# Mutating an antibody against a YlxR domain protein

The target is a YlxR domain-containing protein from Bacillota: MKVRKMPLRKCIGCMESKPKKELIRIVRSKDGEMKLDVTGKSAGRGAYICNDMDCFKKMHKKKGLNKAFQQEVDEAIYKQLQEELIKNGE

The starting antibody Fv, with heavy (H:) and light (L:) chains each numbered sequentially: VH: EVQLVESGGGLVQPGRSLTLSCGASGFTFSNYYMHWVRQAPGKGLEWVSGINPSSSLTGYADSVKGRFIISRDNAKNSLYLHMRSLTAEDTALYYCAKDPLLNSRSDELSKYWGQGTLVTVSS VL: QSVLTQPPSVSAAPGQKVAISCSGSTSDIDFLSVSWYQQFPGTAPKLLLYDNSKRPSGIPDRFSGSKSGTSATLGITGLQTGDEAVYFCSTFDFVDVVSLFGGGTKLTVL

In silico complex, binder last:
Amino acid sequence: MKVRKMPLRKCIGCMESKPKKELIRIVRSKDGEMKLDVTGKSAGRGAYICNDMDCFKKMHKKKGLNKAFQQEVDEAIYKQLQEELIKNGE
Amino acid sequence: EVQLVESGGGLVQPGRSLTLSCGASGFTFSNYYMHWVRQAPGKGLEWVSGINPSSSLTGYADSVKGRFIISRDNAKNSLYLHMRSLTAEDTALYYCAKDPLLNSRSDELSKYWGQGTLVTVSS
Amino acid sequence: QSVLTQPPSVSAAPGQKVAISCSGSTSDIDFLSVSWYQQFPGTAPKLLLYDNSKRPSGIPDRFSGSKSGTSATLGITGLQTGDEAVYFCSTFDFVDVVSLFGGGTKLTVL
Repeated sequence: MKVRKMPLRKCIGCMESKPKKELIRIVRSKDGEMKLDVTGKSAGRGAYICNDMDCFKKMHKKKGLNKAFQQEVDEAIYKQLQEELIKNGE
Repeated sequence: EVQLVESGGGLVQPGRSLTLSCGASGFTFSNYYMHWVRQAPGKGLEWVSGINPSSSLTGYADSVKGRFIISRDNAKNSLYLHMRSLTAEDTALYYCAKDPLLNSRSDELSKYWGQGTLVTVSS
Repeated sequence: QSVLTQPPSVSAAPGQKVAISCSGSTSDIDFLSVSWYQQFPGTAPKLLLYDNSKRPSGIPDRFSGSKSGTSATLGITGLQTGDEAVYFCSTFDFVDVVSLFGGGTKLTVL
């Protein structure tokens, strides 16, 4: 049986590999700002997360952005991204 | 100038209901998590409830779950606490508080708490 | 039920320094931002520090904060008699919308 390869990314919350289209991209721009990238086309380093508040909770509890971007990430940034994720799910 | 002004406190009988209000000004109210925190006479601070900017997330201390409801009206810059089934243990000075952790800039960050409104639950 | 633990009291002479501890679990301290509040008798609490160590405008740098593992510390140097107050630590989990306060530490300046 042949297994078809899909463009997969790991959710930094649940750590499961999923099709990229099922995930929300978080980008860091050159100036250090972070935001949700719903188009997938924004320039900068990216990490991926499920569009799911439980995954955001898991990521926050283990400092997932700090690990993914290899830097200190202020709680204010986590809070901003949570509010963006909430708005995106509306 | 940042202002948070609580109102609606008073003397109530056990088992009754009361609604507290907090009027906010001098900052962008809709950007902040808001809290109610209470202090019984001679005691420390006890967090009661919190609410996110969109009202989509709320939280309650175990001591008030099922009895208290937090809400906000961003168009009126107002925070509310609807309290039901009050008991003597709810007697306290109730503060409206702006959460200090903010992602957006603010012109006035020096004042995070109101002066409180006293709720006394007594027969 | 989660708890933040502070010593009930601390004291030191004017000009000296003190440290006030705040202890909790990994989920209550290590993973969350710690805030510190000062309360004088008959007044509302005042924010001294947020996000572990950041000072709002108007708070002098003799107030400092740090966090290591499950313990956070408020440091006060150059003690003044006007620093006599109760000091509270607090954490807020904005994801679960749950906040905690420590029991408070009464500072006496002798």

All structures and outcomes here come from computed predictions of the interface, not from measurements.

## Design 1: L:L32→N + L:F94→L + L:V95→L

Target residues go unprefixed: L:L32 grazes histidine H60, while in CDR-L3, L:F94 packs against H60, Y78, K79 and Q82, and L:V95 against F56, K57 and H60. What happens when all three change?

Result: The design scores far below the start, with no reliable pose. Losing the well-buttressed L:F94 ring is one plausible cause.

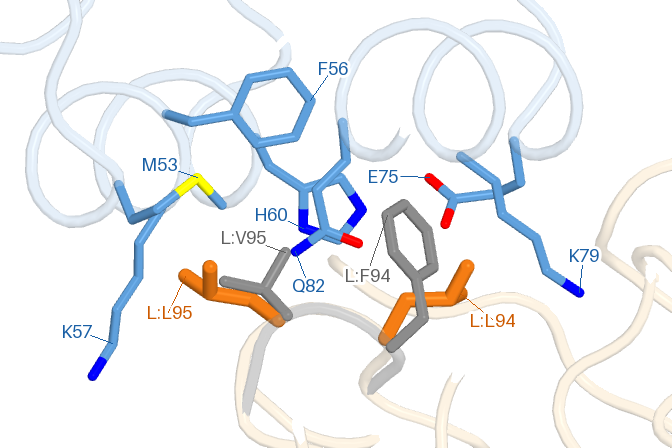
L:F94→L and L:V95→L overlaid on the earlier pose near F56, H60 and K79, with old side chains gray, new ones orange and target residues blue. These views use one predicted model apiece and draw its polar contacts as dashes; some don't hold up in repeat predictions, and the text doesn't count them.

## Design 2: L:F31→L

L:F31, in CDR-L1, rests against K61. How does leucine compare?

Result: It scores level with the start, which remains the working design. Leucine packs against K63 instead and adds a backbone hydrogen bond there, apparently an even trade.

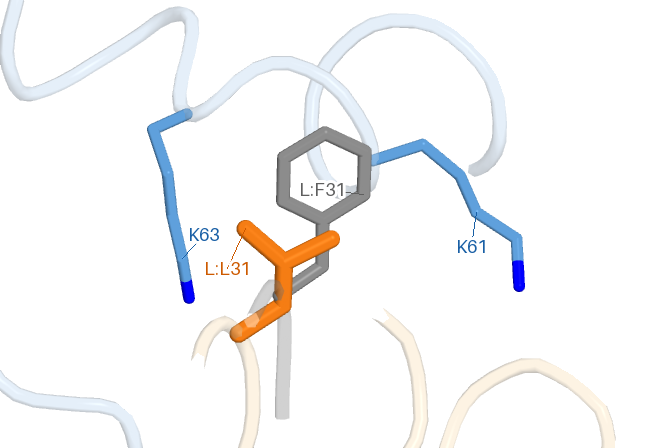
L:F31→L with K61 and K63.

## Design 3: H:N52→S + H:N103→W

H:N52 hydrogen-bonds to E83, and H:N103 brushes A76 and Q80. What comes of shrinking one and enlarging the other?

Result: The pair scores far below the working design, and its placement is uncertain. Serine may fall short of E83, or tryptophan may crowd the helix.

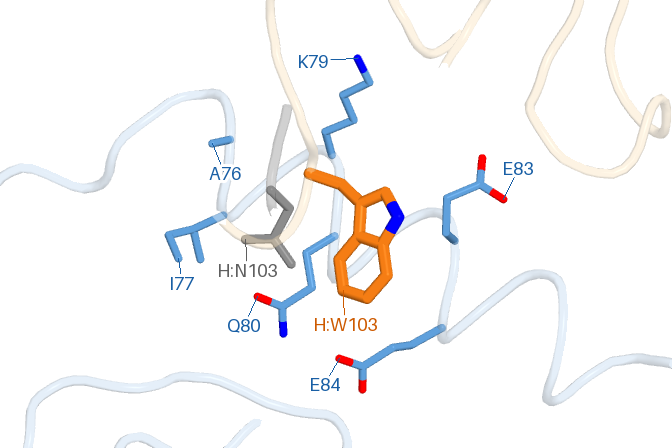
H:N103→W overlaid on the earlier pose near A76 and Q80.

## Design 4: L:S33→M + L:D96→K

L:S33 sits against E75, and L:D96 forms a salt bridge with K57. What do a longer side chain and a reversed charge do?

Result: This design lands far below the working design, without a trustworthy pose. Lysine facing K57 would turn attraction into repulsion, though methionine may share the blame.

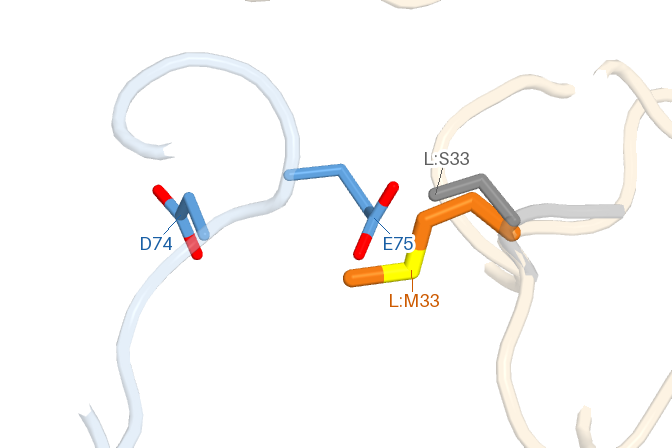
L:S33→M overlaid on the earlier pose beside D74 and E75.

## Design 5: H:Y33→F + L:D51→H + L:V95→I

H:Y33 packs against K79 and hydrogen-bonds to Q82 and E83. L:D51 lies near the like-charged D74, and L:V95 touches F56, K57 and H60. How does this trio fare?

Result: It scores below the working design, and no dependable pose emerges. Losing the tyrosine hydroxyl may outweigh any relief of repulsion at D74.

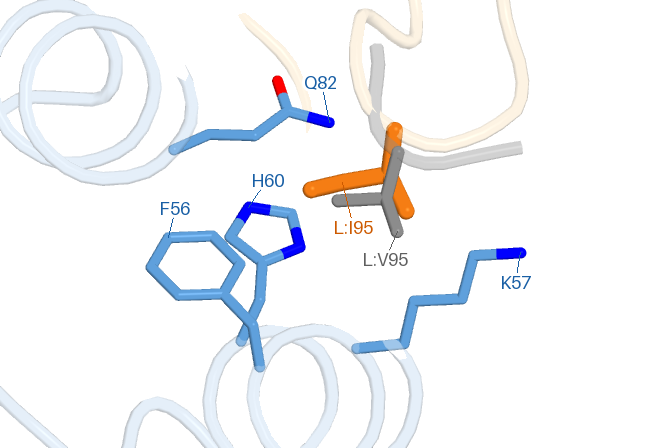
L:V95→I with F56, K57, H60 and Q82.

## Design 6: H:Y33→L

What if leucine alone replaces this CDR-H1 tyrosine, which meets K79, Q82 and E83?

Result: One mutation puts the design far below the working design and leaves the pose unresolved. Leucine has neither ring nor hydroxyl, suggesting that the site needs tyrosine's mix of packing and hydrogen bonding.

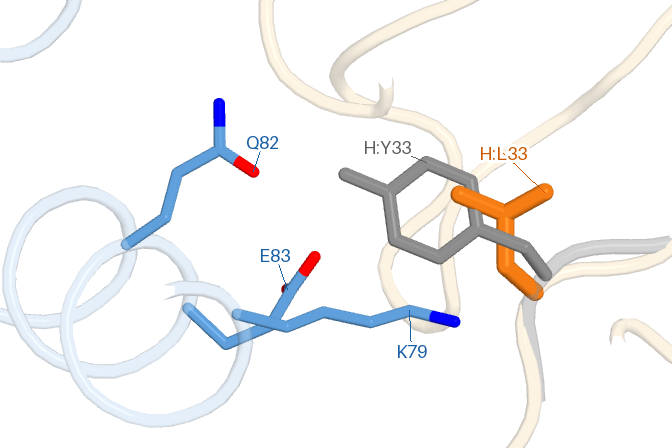
H:Y33→L with K79, Q82 and E83.

## Design 7: H:N103→S + L:D30→N + L:D93→I

H:N103 skims A76 and Q80, L:D30 skims K63, and L:D93 forms a salt bridge with K61. What follows from changing all three?

Result: The combination comes in below the working design, with no convincing pose. Removing two acids near target lysines may weaken the predicted attraction.

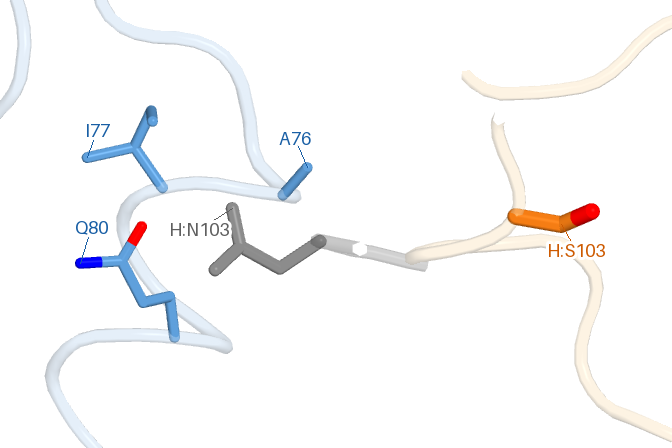
H:N103→S overlaid on the earlier pose near A76, I77 and Q80.

## Design 8: H:N103→L

H:N103, in CDR-H3, has only faint contact with A76 and Q80. How does a nonpolar residue of similar size do?

Result: Leucine scores below the working design, and the pose is uncertain. Such faint contacts do not explain this; asparagine may help shape the loop.

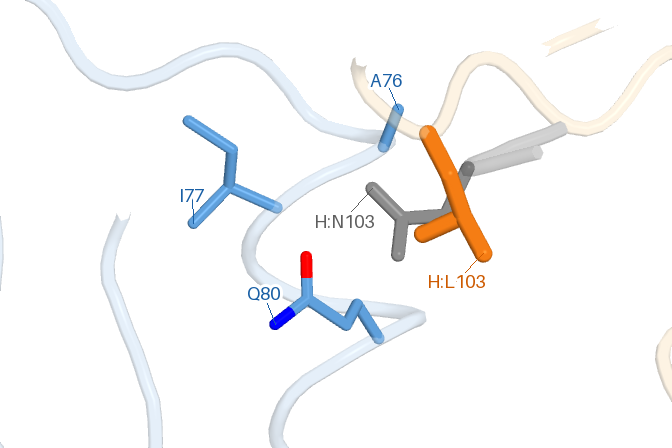
H:N103→L with A76, I77 and Q80.

## Design 9: H:S56→R

H:S56, in CDR-H2, just reaches I86. What does a long, positive side chain change?

Result: The design scores about even with the working design and is not kept. Arginine packs against I86 and E90 and forms a salt bridge with E90, but L:F31 loses its packing on K61. A bridge to the target's exposed last residue may be worth little.

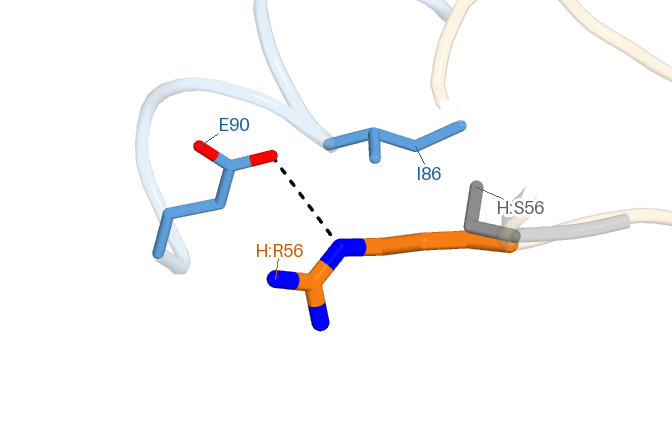
H:S56→R with I86 and E90.

## Design 10: L:F31→Y + L:F94→V + L:V95→S

L:F31 leans on K61, while L:F94 and L:V95 cover the patch around H60. What is the effect of one added hydroxyl and two smaller side chains?

Result: The design falls far below the working design and cannot be placed with confidence. The smaller CDR-L3 residues probably leave that patch underfilled.

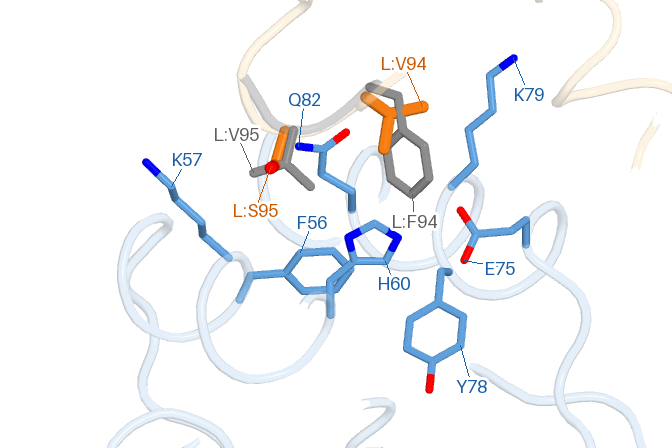
L:F94→V and L:V95→S overlaid on the earlier pose near F56, H60 and Y78.

## Design 11: H:L102→V + L:D30→L

H:L102 grazes A76 and K79, and L:D30 grazes K63. How much do these fringe positions matter?

Result: The score is essentially unchanged, so the working design stays. Valine still brushes A76, and leucine makes no stable target contact. Neither original residue seems to contribute much.

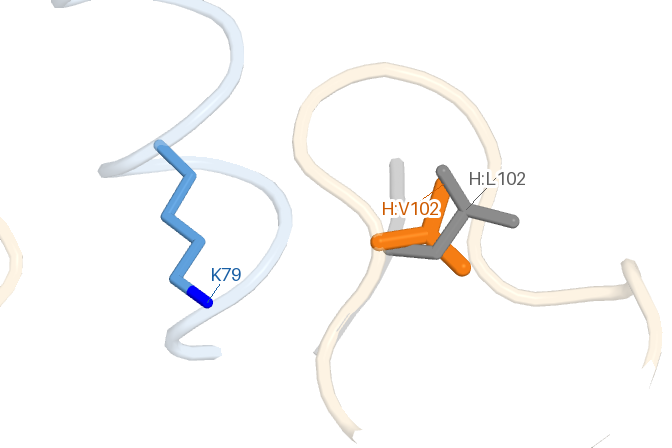
H:L102→V with K79.

## Design 12: L:V95→Y

L:V95 contacts F56, K57 and H60. What does a large aromatic residue do here?

Result: Tyrosine scores above the start, and this becomes the working design. It keeps those contacts, reaches M53 and Q82, and hydrogen-bonds to H60, probably filling space that valine leaves open. Elsewhere, H:Y33 gains packing on E83 and L:D51 on E75, while L:F94 loses Y78.

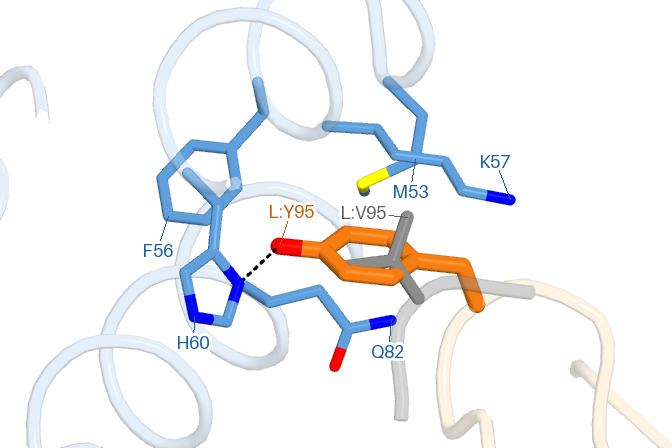
L:V95→Y with M53, F56, K57, H60 and Q82.

## Design 13: H:P53→T + H:L102→E

H:P53 packs against E83, and H:L102 lightly touches A76. How do two polar replacements compare?

Result: Together they score above the working design, and both are carried forward. Threonine only grazes E83, and glutamate only grazes A76. The contacts do not explain the gain, and neither mutation can be credited alone.

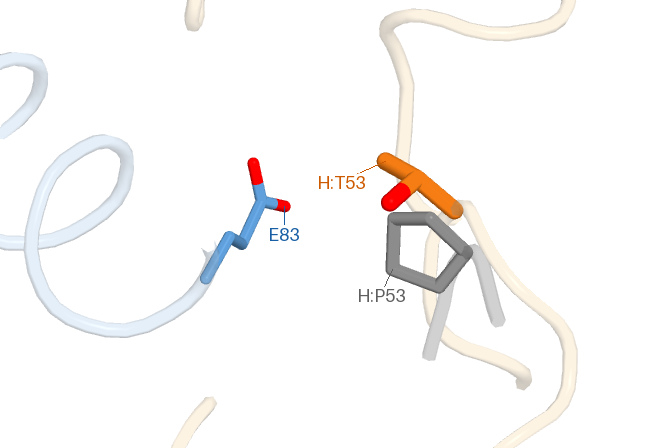
H:P53→T beside E83.

## Design 14: H:T53→F + L:F94→I

H:T53 brushes E83, while L:F94 packs against H60, K79 and Q82. What happens when one position gains a ring and the other loses one?

Result: The exchange scores far below the working design. H:F53 packs against E83, I86 and K87, while L:I94 keeps K79 and Q82 but loses H60. That loss may be costly, though the new ring could also be responsible.

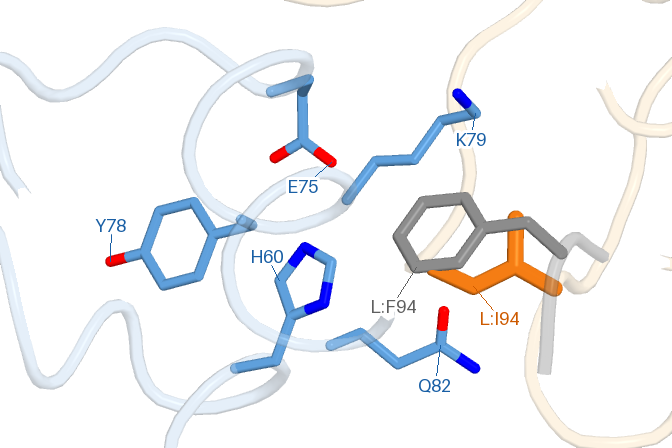
L:F94→I with H60, Y78, K79 and Q82.

## Design 15: H:E102→G + L:Y95→V

H:E102 skims A76, and L:Y95 spans M53, F56, K57, H60 and Q82. Where do glycine and a return to valine leave the design?

Result: They leave it far below the working design. Glycine grazes A76 and K79, and valine holds only F56 and K57. Losing tyrosine's reach and hydrogen bond fits design 12, although glycine may also loosen CDR-H3.

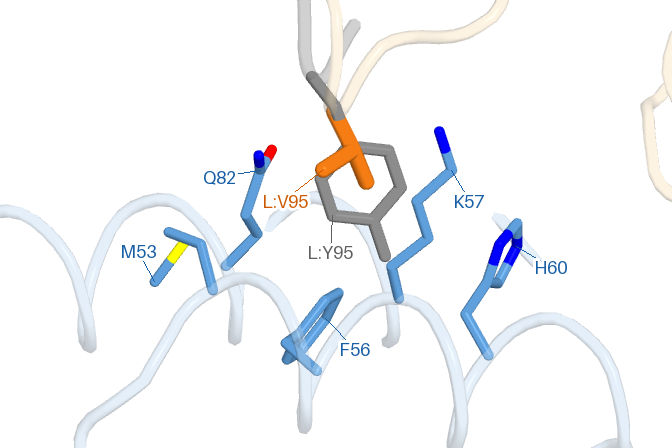
L:Y95→V with M53, F56, K57, H60 and Q82.

## Design 16: H:L57→R + L:F31→Y + L:D96→E

H:L57 packs against I86, L:F31 against H60 and K61, and L:D96 pairs with K57. What do these three mutations do together?

Result: The trio scores above the working design and takes its place. Arginine keeps I86, tyrosine keeps K61 but not H60, and glutamate preserves the salt bridge. H:N52 also regains its hydrogen bond to E83. That may help, but no single mutation's share is clear.

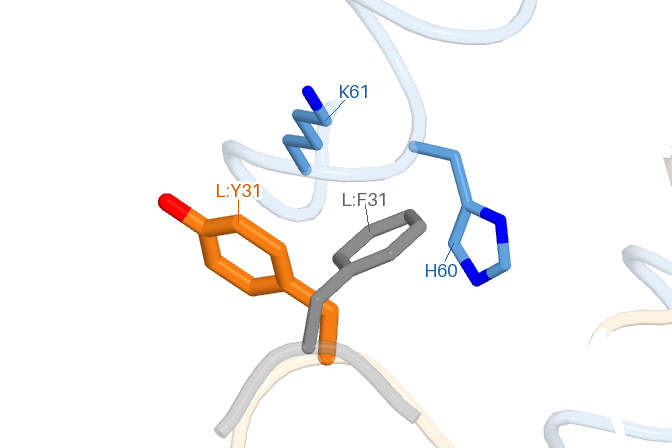
L:F31→Y with H60 and K61.

## Design 17: H:Y33→R + H:L101→V + L:F94→E

All three residues pack against K79. H:Y33 also hydrogen-bonds to Q82 and E83, H:L101 covers E75 and A76, and L:F94 meets H60, Y78 and Q82. How do two charges and a shorter side chain fare?

Result: The design scores far below the working design, with no credible pose. Possible new charge pairs seem not to replace the packing around K79.

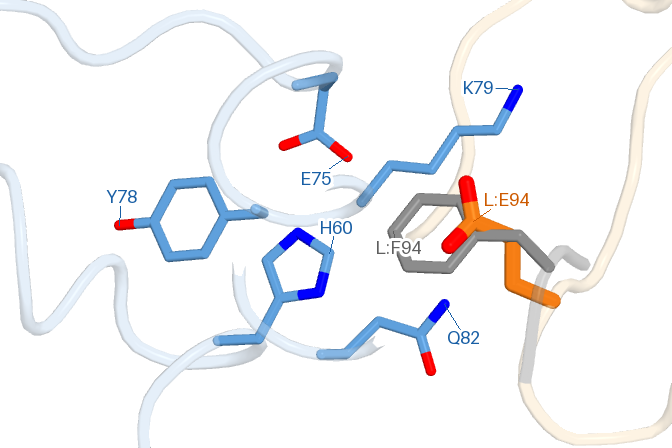
L:F94→E overlaid on the earlier pose near H60, Y78, K79 and Q82.

## What this target wants

Design 16 is the best overall, scoring far above the start with a confidently predicted interface. It carries H:P53→T + H:L57→R + H:L102→E + L:F31→Y + L:V95→Y + L:D96→E.

Its sequence: VH: EVQLVESGGGLVQPGRSLTLSCGASGFTFSNYYMHWVRQAPGKGLEWVSGINTSSSRTGYADSVKGRFIISRDNAKNSLYLHMRSLTAEDTALYYCAKDPLENSRSDELSKYWGQGTLVTVSS VL: QSVLTQPPSVSAAPGQKVAISCSGSTSDIDYLSVSWYQQFPGTAPKLLLYDNSKRPSGIPDRFSGSKSGTSATLGITGLQTGDEAVYFCSTFDFYEVVSLFGGGTKLTVL

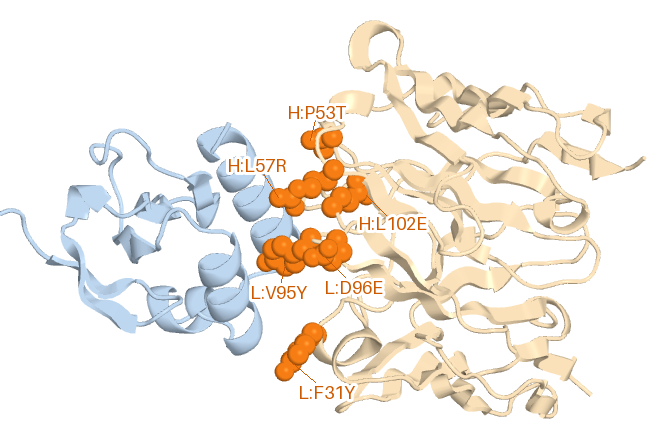
The whole final complex, with the target pale blue, the binder pale orange and side chains that differ from the start as orange spheres.

The predictions favor aromatic side chains against the target's helices. Tyrosine at L:95 covers M53, F56, K57 and H60 and is the only mutation shown to help on its own. Tyrosine at H:33 packs against K79 and hydrogen-bonds to Q82 and E83. Phenylalanine at L:94 spans H60 to Y78 and K79; every design replacing it scores far lower, though always alongside other mutations.

Around this core, the best model pairs H:D99 with K79, L:E96 with K57 and L:K54 with D74. H:L101 packs along E75, A76 and K79, while H:N52 and H:T53 both hydrogen-bond to E83.

The predictions argue against removing the core rings, placing a positive charge opposite K57, or swapping H:N103 for leucine despite its slight contact. They leave more freedom at H:56, H:102, L:30 and L:31, but extra contacts at the rim do not guarantee a better design.